# Redesigning a minibinder for a DUF4440 protein

The target is a DUF4440 domain-containing protein from Bacteroidota.

Target sequence: MKYFFVLILLGSLTANAQKEEENVKTPIQALFDGMRKADTALMRSSFAPNAQLQTIAKNKEGQMIVRSENIEEFIVSVAKAKEGALDERIKYDAIKIDADLASVWTPYQFYYNSAFSHCGVNSFQLVRLNGQWKIQYIIDTRRKQGCEGQ

Starting binder sequence: QEFSEEFYEELMEVLKEMDEEMYEELKGIEDYEEFIEELVEFLKEKGKDPIDLYLKLRFTGNIDEEFLEELKKMAEEFQ

Backbone model:
């Protein structure tokens, strides 16, 4: 009987952690599903107020820069795409949760008009607001070399 | 001002993948301002919407704010 109660408690702790990881994935999946569907309402639902999106890239002079994206302009630009044109496929490589903060590392492959384009990693910071996880920050990399399976 | 070699090579790969006619017309133009002028003329002459080039560079390519803003303007004027 003593060991039975211990096993039940351990099982409940791991099940709750797995549920919270699935909750953290919800806004991330909404973002990429929204991009794939060109669905602006779904994309907006994924972001916290004043969220920030950044990309590490090189400009035309060859300088490494960090581009800051206005979230509404990003969403509007996606809406100009044909449905299915913007297809980002991710893996959840790491999910770390502490209270109302989550950090998520997602390697990705991007398909443009159904053709492979590039890969990289998204680094997410999410916050839980009123019981719901929202994307507070994304920064990503892009490369055409060293993409798994390409 | 000229594109860096890396930016230029990626831009040419993007053009070739997306629109072979655009690539053939614009290849070899390494000066940014000349490239923009020739791109504008090409789009007007062929009646092509730059929206797909803008979207591809915005979501997949090396990023330059000046270049993206110019493409965005061209796409708005195409309508």
């Amino acid at each position: 009987m003593k060991y039975f109660f211990v096993l039940i408690l351990l099982g409940s702790l791991t099940a709750n952690a797995q549920k919270e990881e699935e909750n953290v994935k919800t806004p991330i999946q909404a973002l990429f599903d929204g991009m794939r569907k060109a669905d602006t309402a779904l994309m907006r639902s994924s972001f916290a107020p004043n969220a920030q999106l950044q990309t590490i890239a090189k400009n035309k002079e060859g300088q490494m820069i960090v581009r800051s994206e206005n979230i509404e302009e990003f969403i509007v630009s996606v809406a100009k795409a044909k449905e299915g044109a913007l297809d980002e496929r991710i893996k959840y490589d790491a999910i770390k949760i502490d209270a109302d903060l989550a950090s998520v590392w997602t390697p990705y492959q991007f398909y443009y008009n159904s053709a492979f384009s590039h890969c990289g990693v998204n680094s997410f910071q999410l916050v839980r607001l009123n019981g719901q996880w929202k994307i507070q920050y994304i920064i990503d990399t892009r490369r055409k070399q060293g993409c798994e399976g390409q | 001002q000229e594109f860096s070699e890396e930016f230029y090579e990626e831009l040419m790969e993007v053009l070739k993948e997306m629109d072979e006619e655009m690539y053939e017309e614009l290849k070899g133009i390494e000066d940014y301002e000349e490239f923009i002028e020739e791109l504008v003329e090409f789009l007007k002459e062929k009646g092509k919407d730059p929206i797909d080039l803008y979207l591809k560079l915005r979501f997949t390519g090396n990023i330059d704010e000046e270049f993206l803003e110019e493409l965005k303007k061209m796409a708005e004027e195409f309508q």

All structures and binding outcomes here are computed predictions, untested by experiment.

## 1. E6Y/R58K

Relative to the starting design, E6Y/R58K is predicted to give a better binder. In binder helix 1, Glu6 forms a salt bridge with target Lys58, whereas Tyr6 lies against target Lys58, Glu61 and Gly62. In helix 4, the binder's new Lys58 keeps arginine's salt bridge to target Glu69 but loses its hydrogen bond to target Ser77. The broad tyrosine ring may suit the target surface, though either replacement could be responsible. This variant becomes the working design.

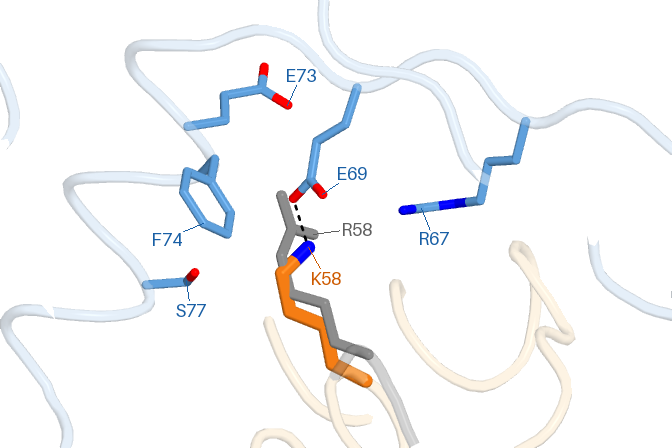
R58K near target Arg67, Glu69 and Ser77, with the old side chain gray, the new one orange and target residues blue. Throughout, dashed lines are the polar contacts of just the one model drawn; the text goes by what most predictions agree on, which may be fewer bonds.

## 2. Y54W/L55V/K56Y/E65K

For predicted binding, Y54W/L55V/K56Y/E65K is beneficial. In binder helix 4, Tyr54 only grazes target Ser77, while the larger Trp54 rests on target Ser77 and Lys80. Binder Val55 meets target Lys80 as well as Ala81, and Tyr56 takes over lysine's contact with target Tyr112. Binder position 65 loses its salt bridge to target Arg67, while binder Asp52 gains one to target Lys82. Fuller packing may explain the gain, and all four replacements are carried forward.

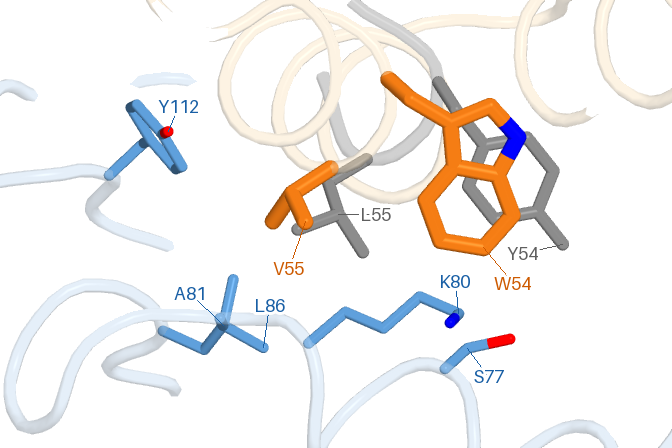
L55V and Y54W beside target Ser77, Lys80 and Ala81.

## 3. D52E/K58Q

As a variant of the working design, D52E/K58Q is a weaker binder in the prediction. Binder Glu52 still pairs with target Lys82 but loses a backbone hydrogen bond to target Tyr112. Neutral Gln58 cannot maintain the binder's salt bridge to target Glu69. Either loss could matter, and neither replacement is kept.

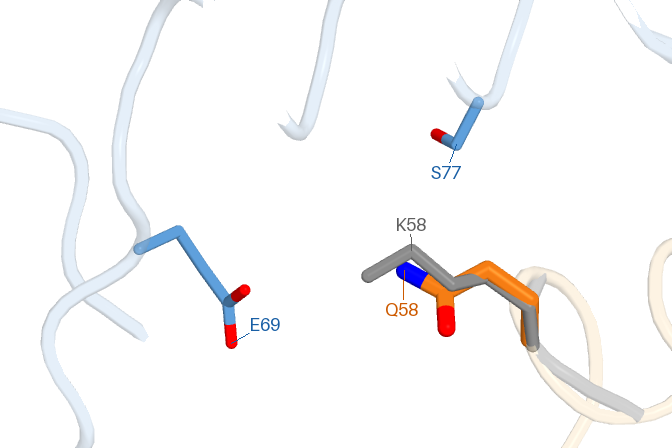
K58Q with target Glu69 and Ser77.

## 4. Y6E/W54Y

In the model, Y6E/W54Y appears to compromise binding severely. Binder Glu6 only skims the target loop that Tyr6 covers, and Tyr54 keeps tryptophan's packing against target Lys80 but not Ser77. Reduced aromatic surface at two sites plausibly explains the drop, and the working design stands.

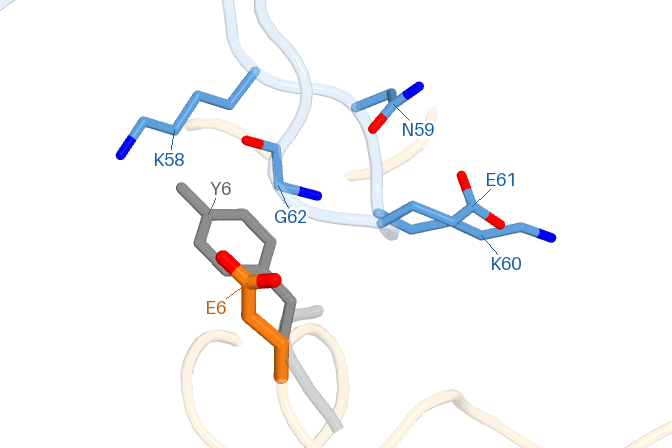
Y6E beside target Lys58 through Gly62.

## 5. F7Y

F7Y is modeled next, and it appears to leave binding about the same. In binder helix 1, Tyr7 adds target Asn59 to phenylalanine's contact with target Lys60. Meanwhile binder Tyr6 loses some packing, and binder Glu66 loses its salt bridge to target Lys60. These changes may offset each other, and Phe7 stays.

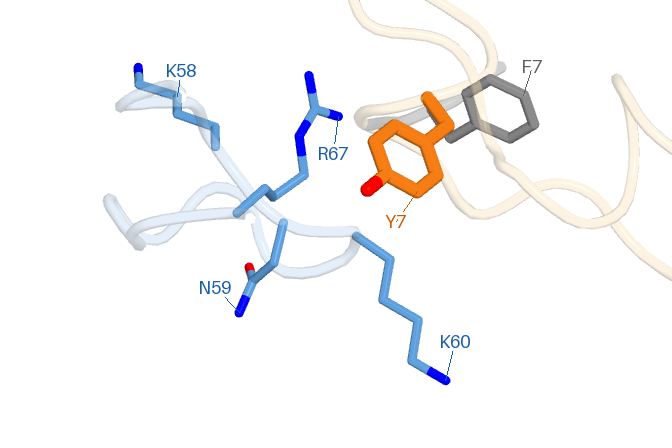
F7Y with target Asn59, Lys60 and Arg67.

## 6. Q1E/D64Y

Relative to the working design, Q1E/D64Y is predicted to give a poorer binder. The binder's N-terminal residue loses its faint contact with target Lys60. In the loop before binder helix 5, Tyr64 settles against that lysine, which Asp64 only brushes, and binder Glu66 loses its salt bridge. Removing negative charge near the lysine may cost more than the ring returns, but the two replacements are not separated. Both are dropped.

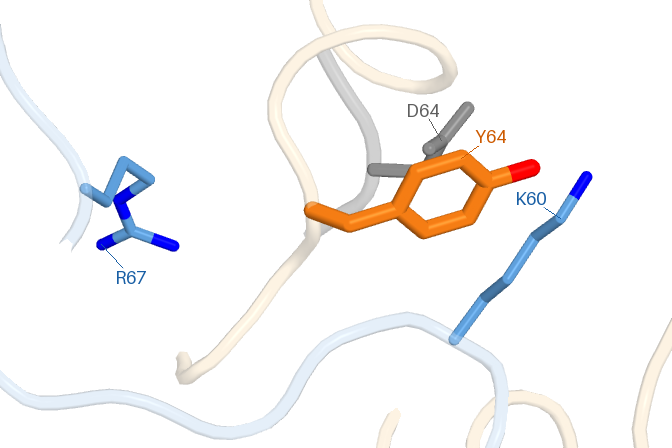
D64Y near target Lys60 and Arg67.

## 7. S4P

For predicted binding, S4P is harmful. Ser4, in the binder's opening loop, hydrogen bonds to the backbone of target Lys60. Proline touches that residue but has no hydrogen bond donor, and it restricts the backbone. This may also explain why binder Tyr6 loses target Glu61 and binder Glu66 loses its salt bridge. Ser4 is retained.

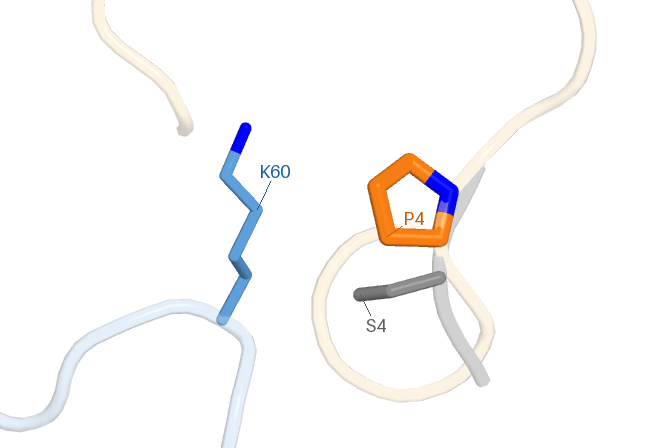
S4P beside target Lys60.

## 8. Y6E/E66W

The Y6E/E66W variant is expected to bind more weakly than the working design. Binder Glu6 scarcely reaches target Lys58, and Trp66 in helix 5 gives up the salt bridge to target Lys60 without finding a lasting contact. Binder Ser4, Phe7 and Asn62 also lose contacts, suggesting a looser hold on this whole target segment. The variant is set aside.

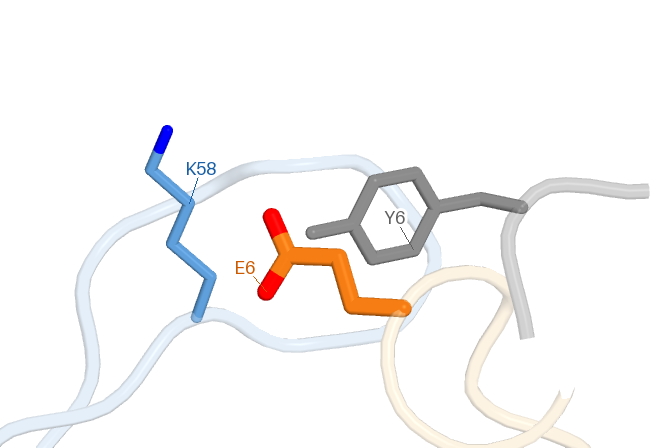
Y6E near target Lys58, with the old binder superimposed on the new pose.

## 9. V55L

In the model, V55L appears to compromise binding. Both side chains reach from binder helix 4 to target Lys80 and Ala81, so their own contacts do not explain the difference. With leucine, however, binder Asp52 loses its salt bridge to target Lys82. The smaller valine may let the helix seat better, and it stays.

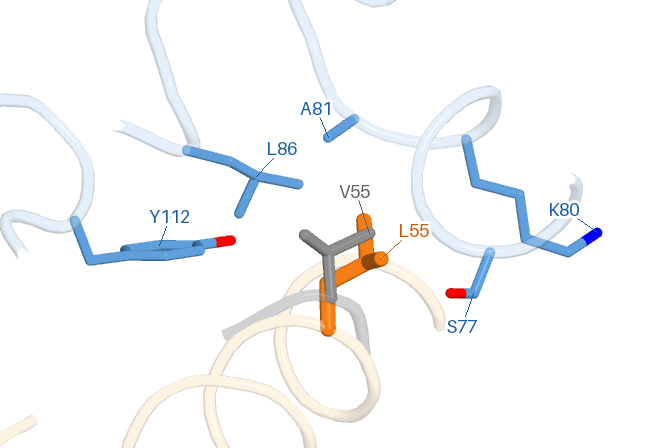
V55L among target Lys80, Ala81, Leu86 and Tyr112.

## 10. K72L

When modeled, K72L appears to enhance binding. Lys72 in binder helix 5 makes only glancing contact with target Lys80, whereas Leu72 packs against it. Leucine probably relieves repulsion between like charges and offers a nonpolar surface to the target lysine's hydrocarbon stem. Although binder Lys58 loses its contact with target Ser77, this variant becomes the working design.

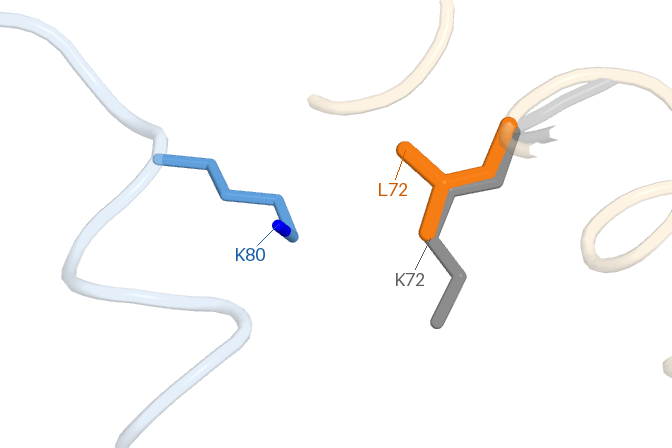
K72L beside target Lys80.

## 11. S4P/Y8H

Compared with the working design, S4P/Y8H is predicted to make a poorer binder. Binder Pro4 loses serine's hydrogen bond to target Lys60, and binder Phe7 loses its packing and backbone hydrogen bond there. Neither residue at binder position 8 holds a target contact. The result agrees with that of S4P alone, although an indirect effect of His8 is possible. Neither is kept.

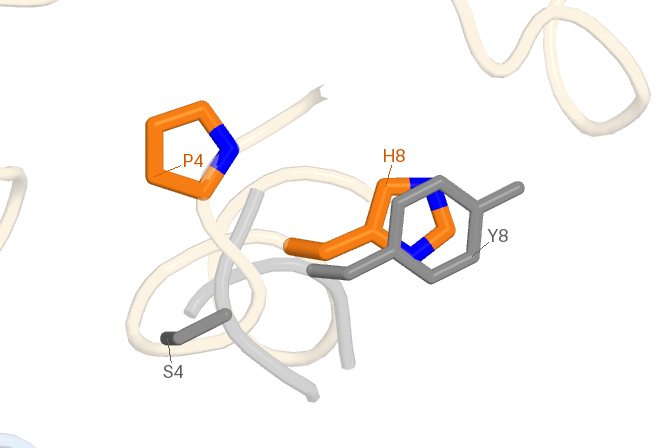
S4P and Y8H, with the old binder superimposed on the new pose and no target residue near enough to draw.

## 12. S4D/Y6E/E25Y/L72K

For predicted binding, S4D/Y6E/E25Y/L72K is very harmful. In the binder, Asp4 touches target Lys60 without serine's hydrogen bond, Glu6 only brushes the target loop, and Phe7 and Glu66 lose their hold on it. Binder Lys72 surrenders leucine's packing against target Lys80, while position 25 in helix 2 has no lasting contact either way. The losses probably accumulate, and the variant is discarded.

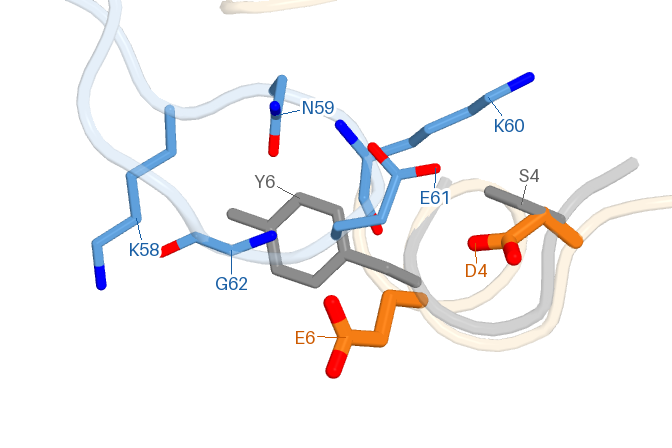
Y6E and S4D along target Lys58 through Gly62.

## 13. F7Y

As a variant of the working design, which now contains Leu72, F7Y is a weaker predicted binder. Binder Tyr7 gains hydrogen bonds to target Arg67 and the backbone of target Lys58. It loses phenylalanine's backbone pairing with target Lys60, and binder Glu66 again loses its salt bridge. That pairing was not at stake in variant 5, which may explain the different outcome. Phe7 stays.

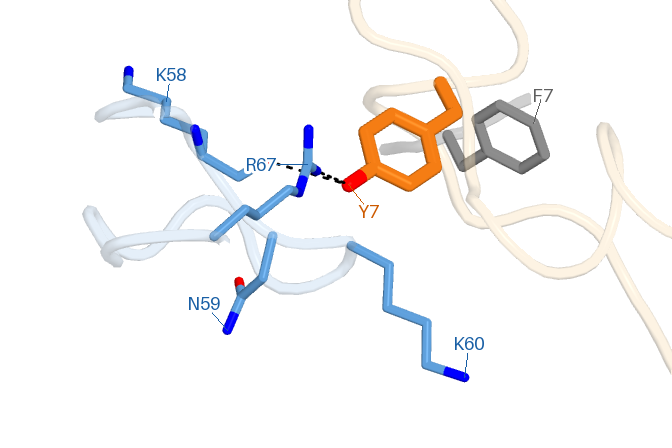
F7Y with target Lys58, Asn59, Lys60 and Arg67.

## 14. Y6E

In the model, Y6E alone appears to compromise binding. Binder Glu6 makes no persistent target contact, and binder Ser4 and Phe7 lose their hydrogen bonds to target Lys60. This isolates the value of Tyr6, whose ring probably steadies the binder against the target loop. Tyrosine is retained.

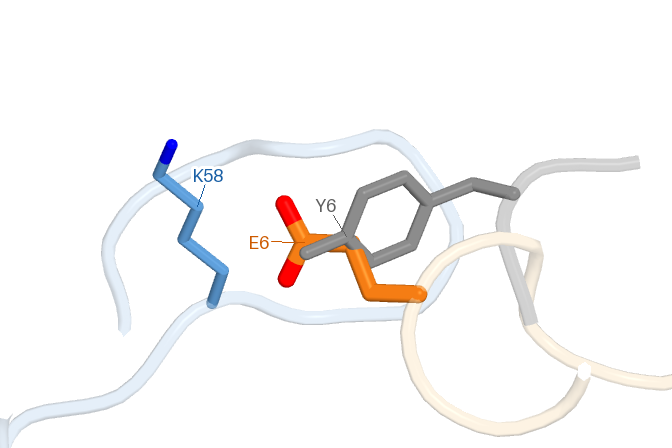
Y6E near target Lys58, with the old binder overlaid on the new pose.

## 15. K58R/L72K

K58R/L72K is modeled here, and it appears to impair binding. Binder Arg58 preserves the salt bridge to target Glu69, but binder Lys72 hardly reaches target Lys80. Given variant 10, losing leucine could suffice to explain the result, leaving arginine's effect unresolved. The working design is unchanged.

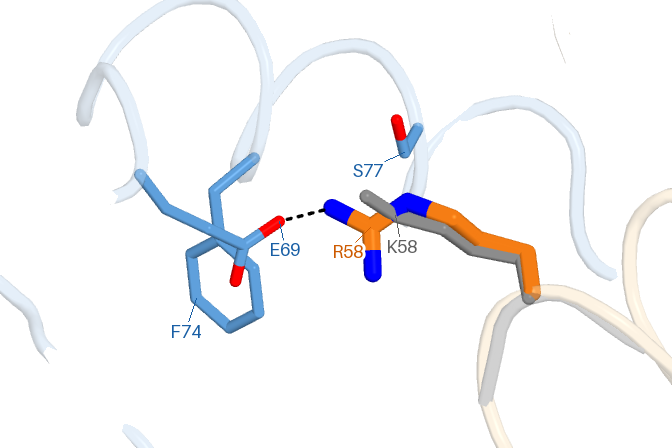
K58R with target Glu69, Phe74 and Ser77.

## 16. F7Y/V14L

Relative to the working design, F7Y/V14L is predicted to give a roughly equivalent binder. Binder Tyr7 hydrogen bonds to target Arg67 and the backbone of target Lys58 and Lys60, while Leu14, also in helix 1, newly grazes target Lys144. Reduced packing by binder Tyr6 and the loss of binder Glu66's salt bridge may cancel these gains. Neither replacement is adopted.

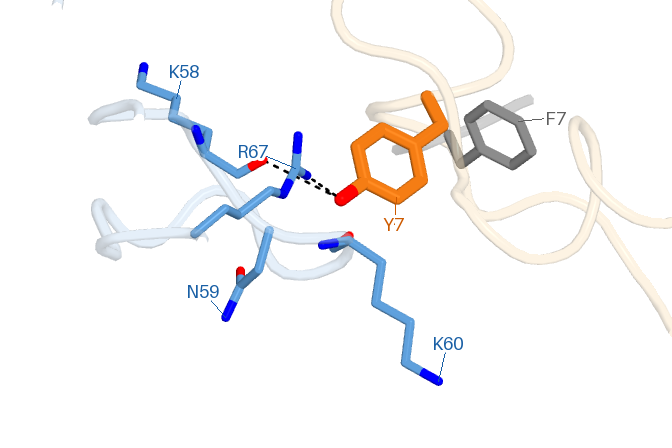
F7Y beside target Lys58, Lys60 and Arg67.

## 17. Y6E/E30Y

For predicted binding, Y6E/E30Y is strongly harmful. Binder Glu6 trades tyrosine's packing for a salt bridge to target Lys58, and binder Phe7 loses its backbone hydrogen bond. Charge pairing seems a poor substitute for the ring. Binder loop position 30 has no lasting target contact either way, so the contacts do not explain why the drop exceeds that of Y6E alone. Both replacements are dropped.

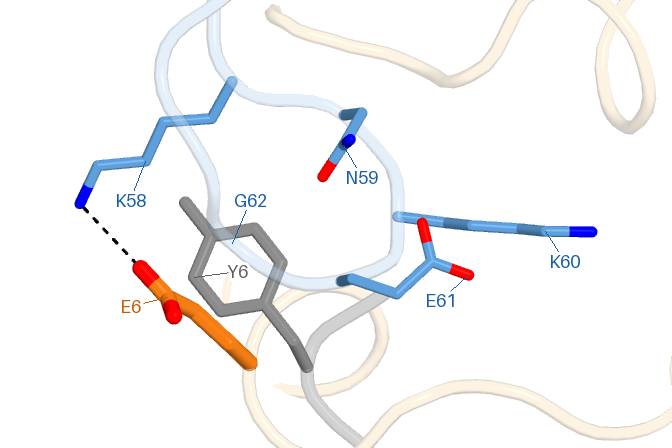
Y6E alongside target Lys58 through Gly62.

## 18. Y6S/F59Y/T60S/N62E

The Y6S/F59Y/T60S/N62E variant is expected to bind far more weakly than the working design. Binder Ser6 loses the target loop. In helix 4, Tyr59 gains hydrogen bonds to target Ser77 and His118 but loses target Val78, and Ser60 lacks threonine's packing against target Tyr112 and Ser117. Binder Glu62 loses asparagine's hydrogen bonds to target Lys58 and Arg67. With losses so widespread, no single replacement can be blamed, and none is kept.

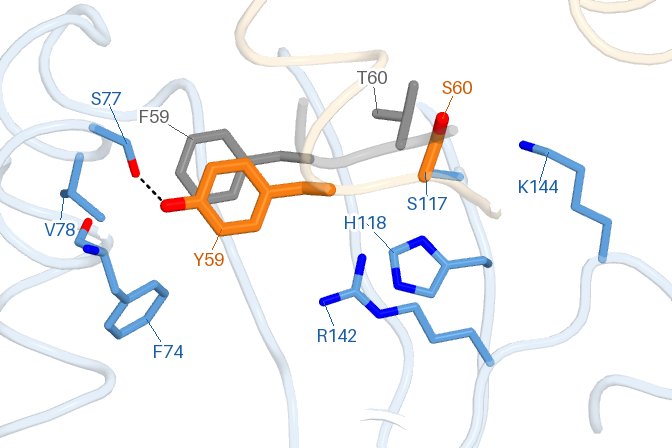
F59Y and T60S among target Phe74, Ser77, Val78, Ser117 and His118.

## The final design and what the target favors

The best design is variant 10, which carries E6Y/Y54W/L55V/K56Y/R58K/E65K/K72L. It is predicted to bind far better than the starting design, and its interface is modeled with confidence.

Final binder sequence: QEFSEYFYEELMEVLKEMDEEMYEELKGIEDYEEFIEELVEFLKEKGKDPIDLWVYLKFTGNIDKEFLEELLKMAEEFQ

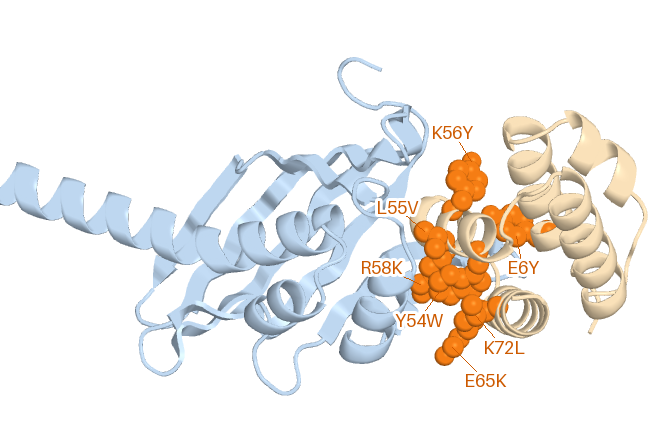
The final complex, with the target pale blue, the binder pale orange and side chains that differ from the start as orange spheres.

Along target Lys58 through Gly62, the predictions favor aromatic packing and hydrogen bonds to the backbone. Single replacements support the binder's Tyr6 over glutamate and Ser4 over proline, while tyrosine offers no gain over Phe7.

Around target Lys80 and Ala81, they favor nonpolar binder side chains, with compact valine at 55 and leucine at 72. The binder's large Trp54 probably helps too, though it is never changed alone.

Other preferences rest on modeled contacts and combined replacements. Binder Phe59 covers the hydrophobic patch of target Phe74, Val78, Leu86 and Phe110, binder Tyr56 and Thr60 rest on target Tyr112, and binder Asn62 supplies hydrogen bonds. An acidic binder residue at 52 complements target Lys82, and a basic one at 58 complements target Glu69.

The predictions disfavor a binder with proline at 4, glutamate at 6, leucine at 55 or lysine at 72. More generally, they suggest treating this target's lysines as surfaces to pack against as well as charges to pair with.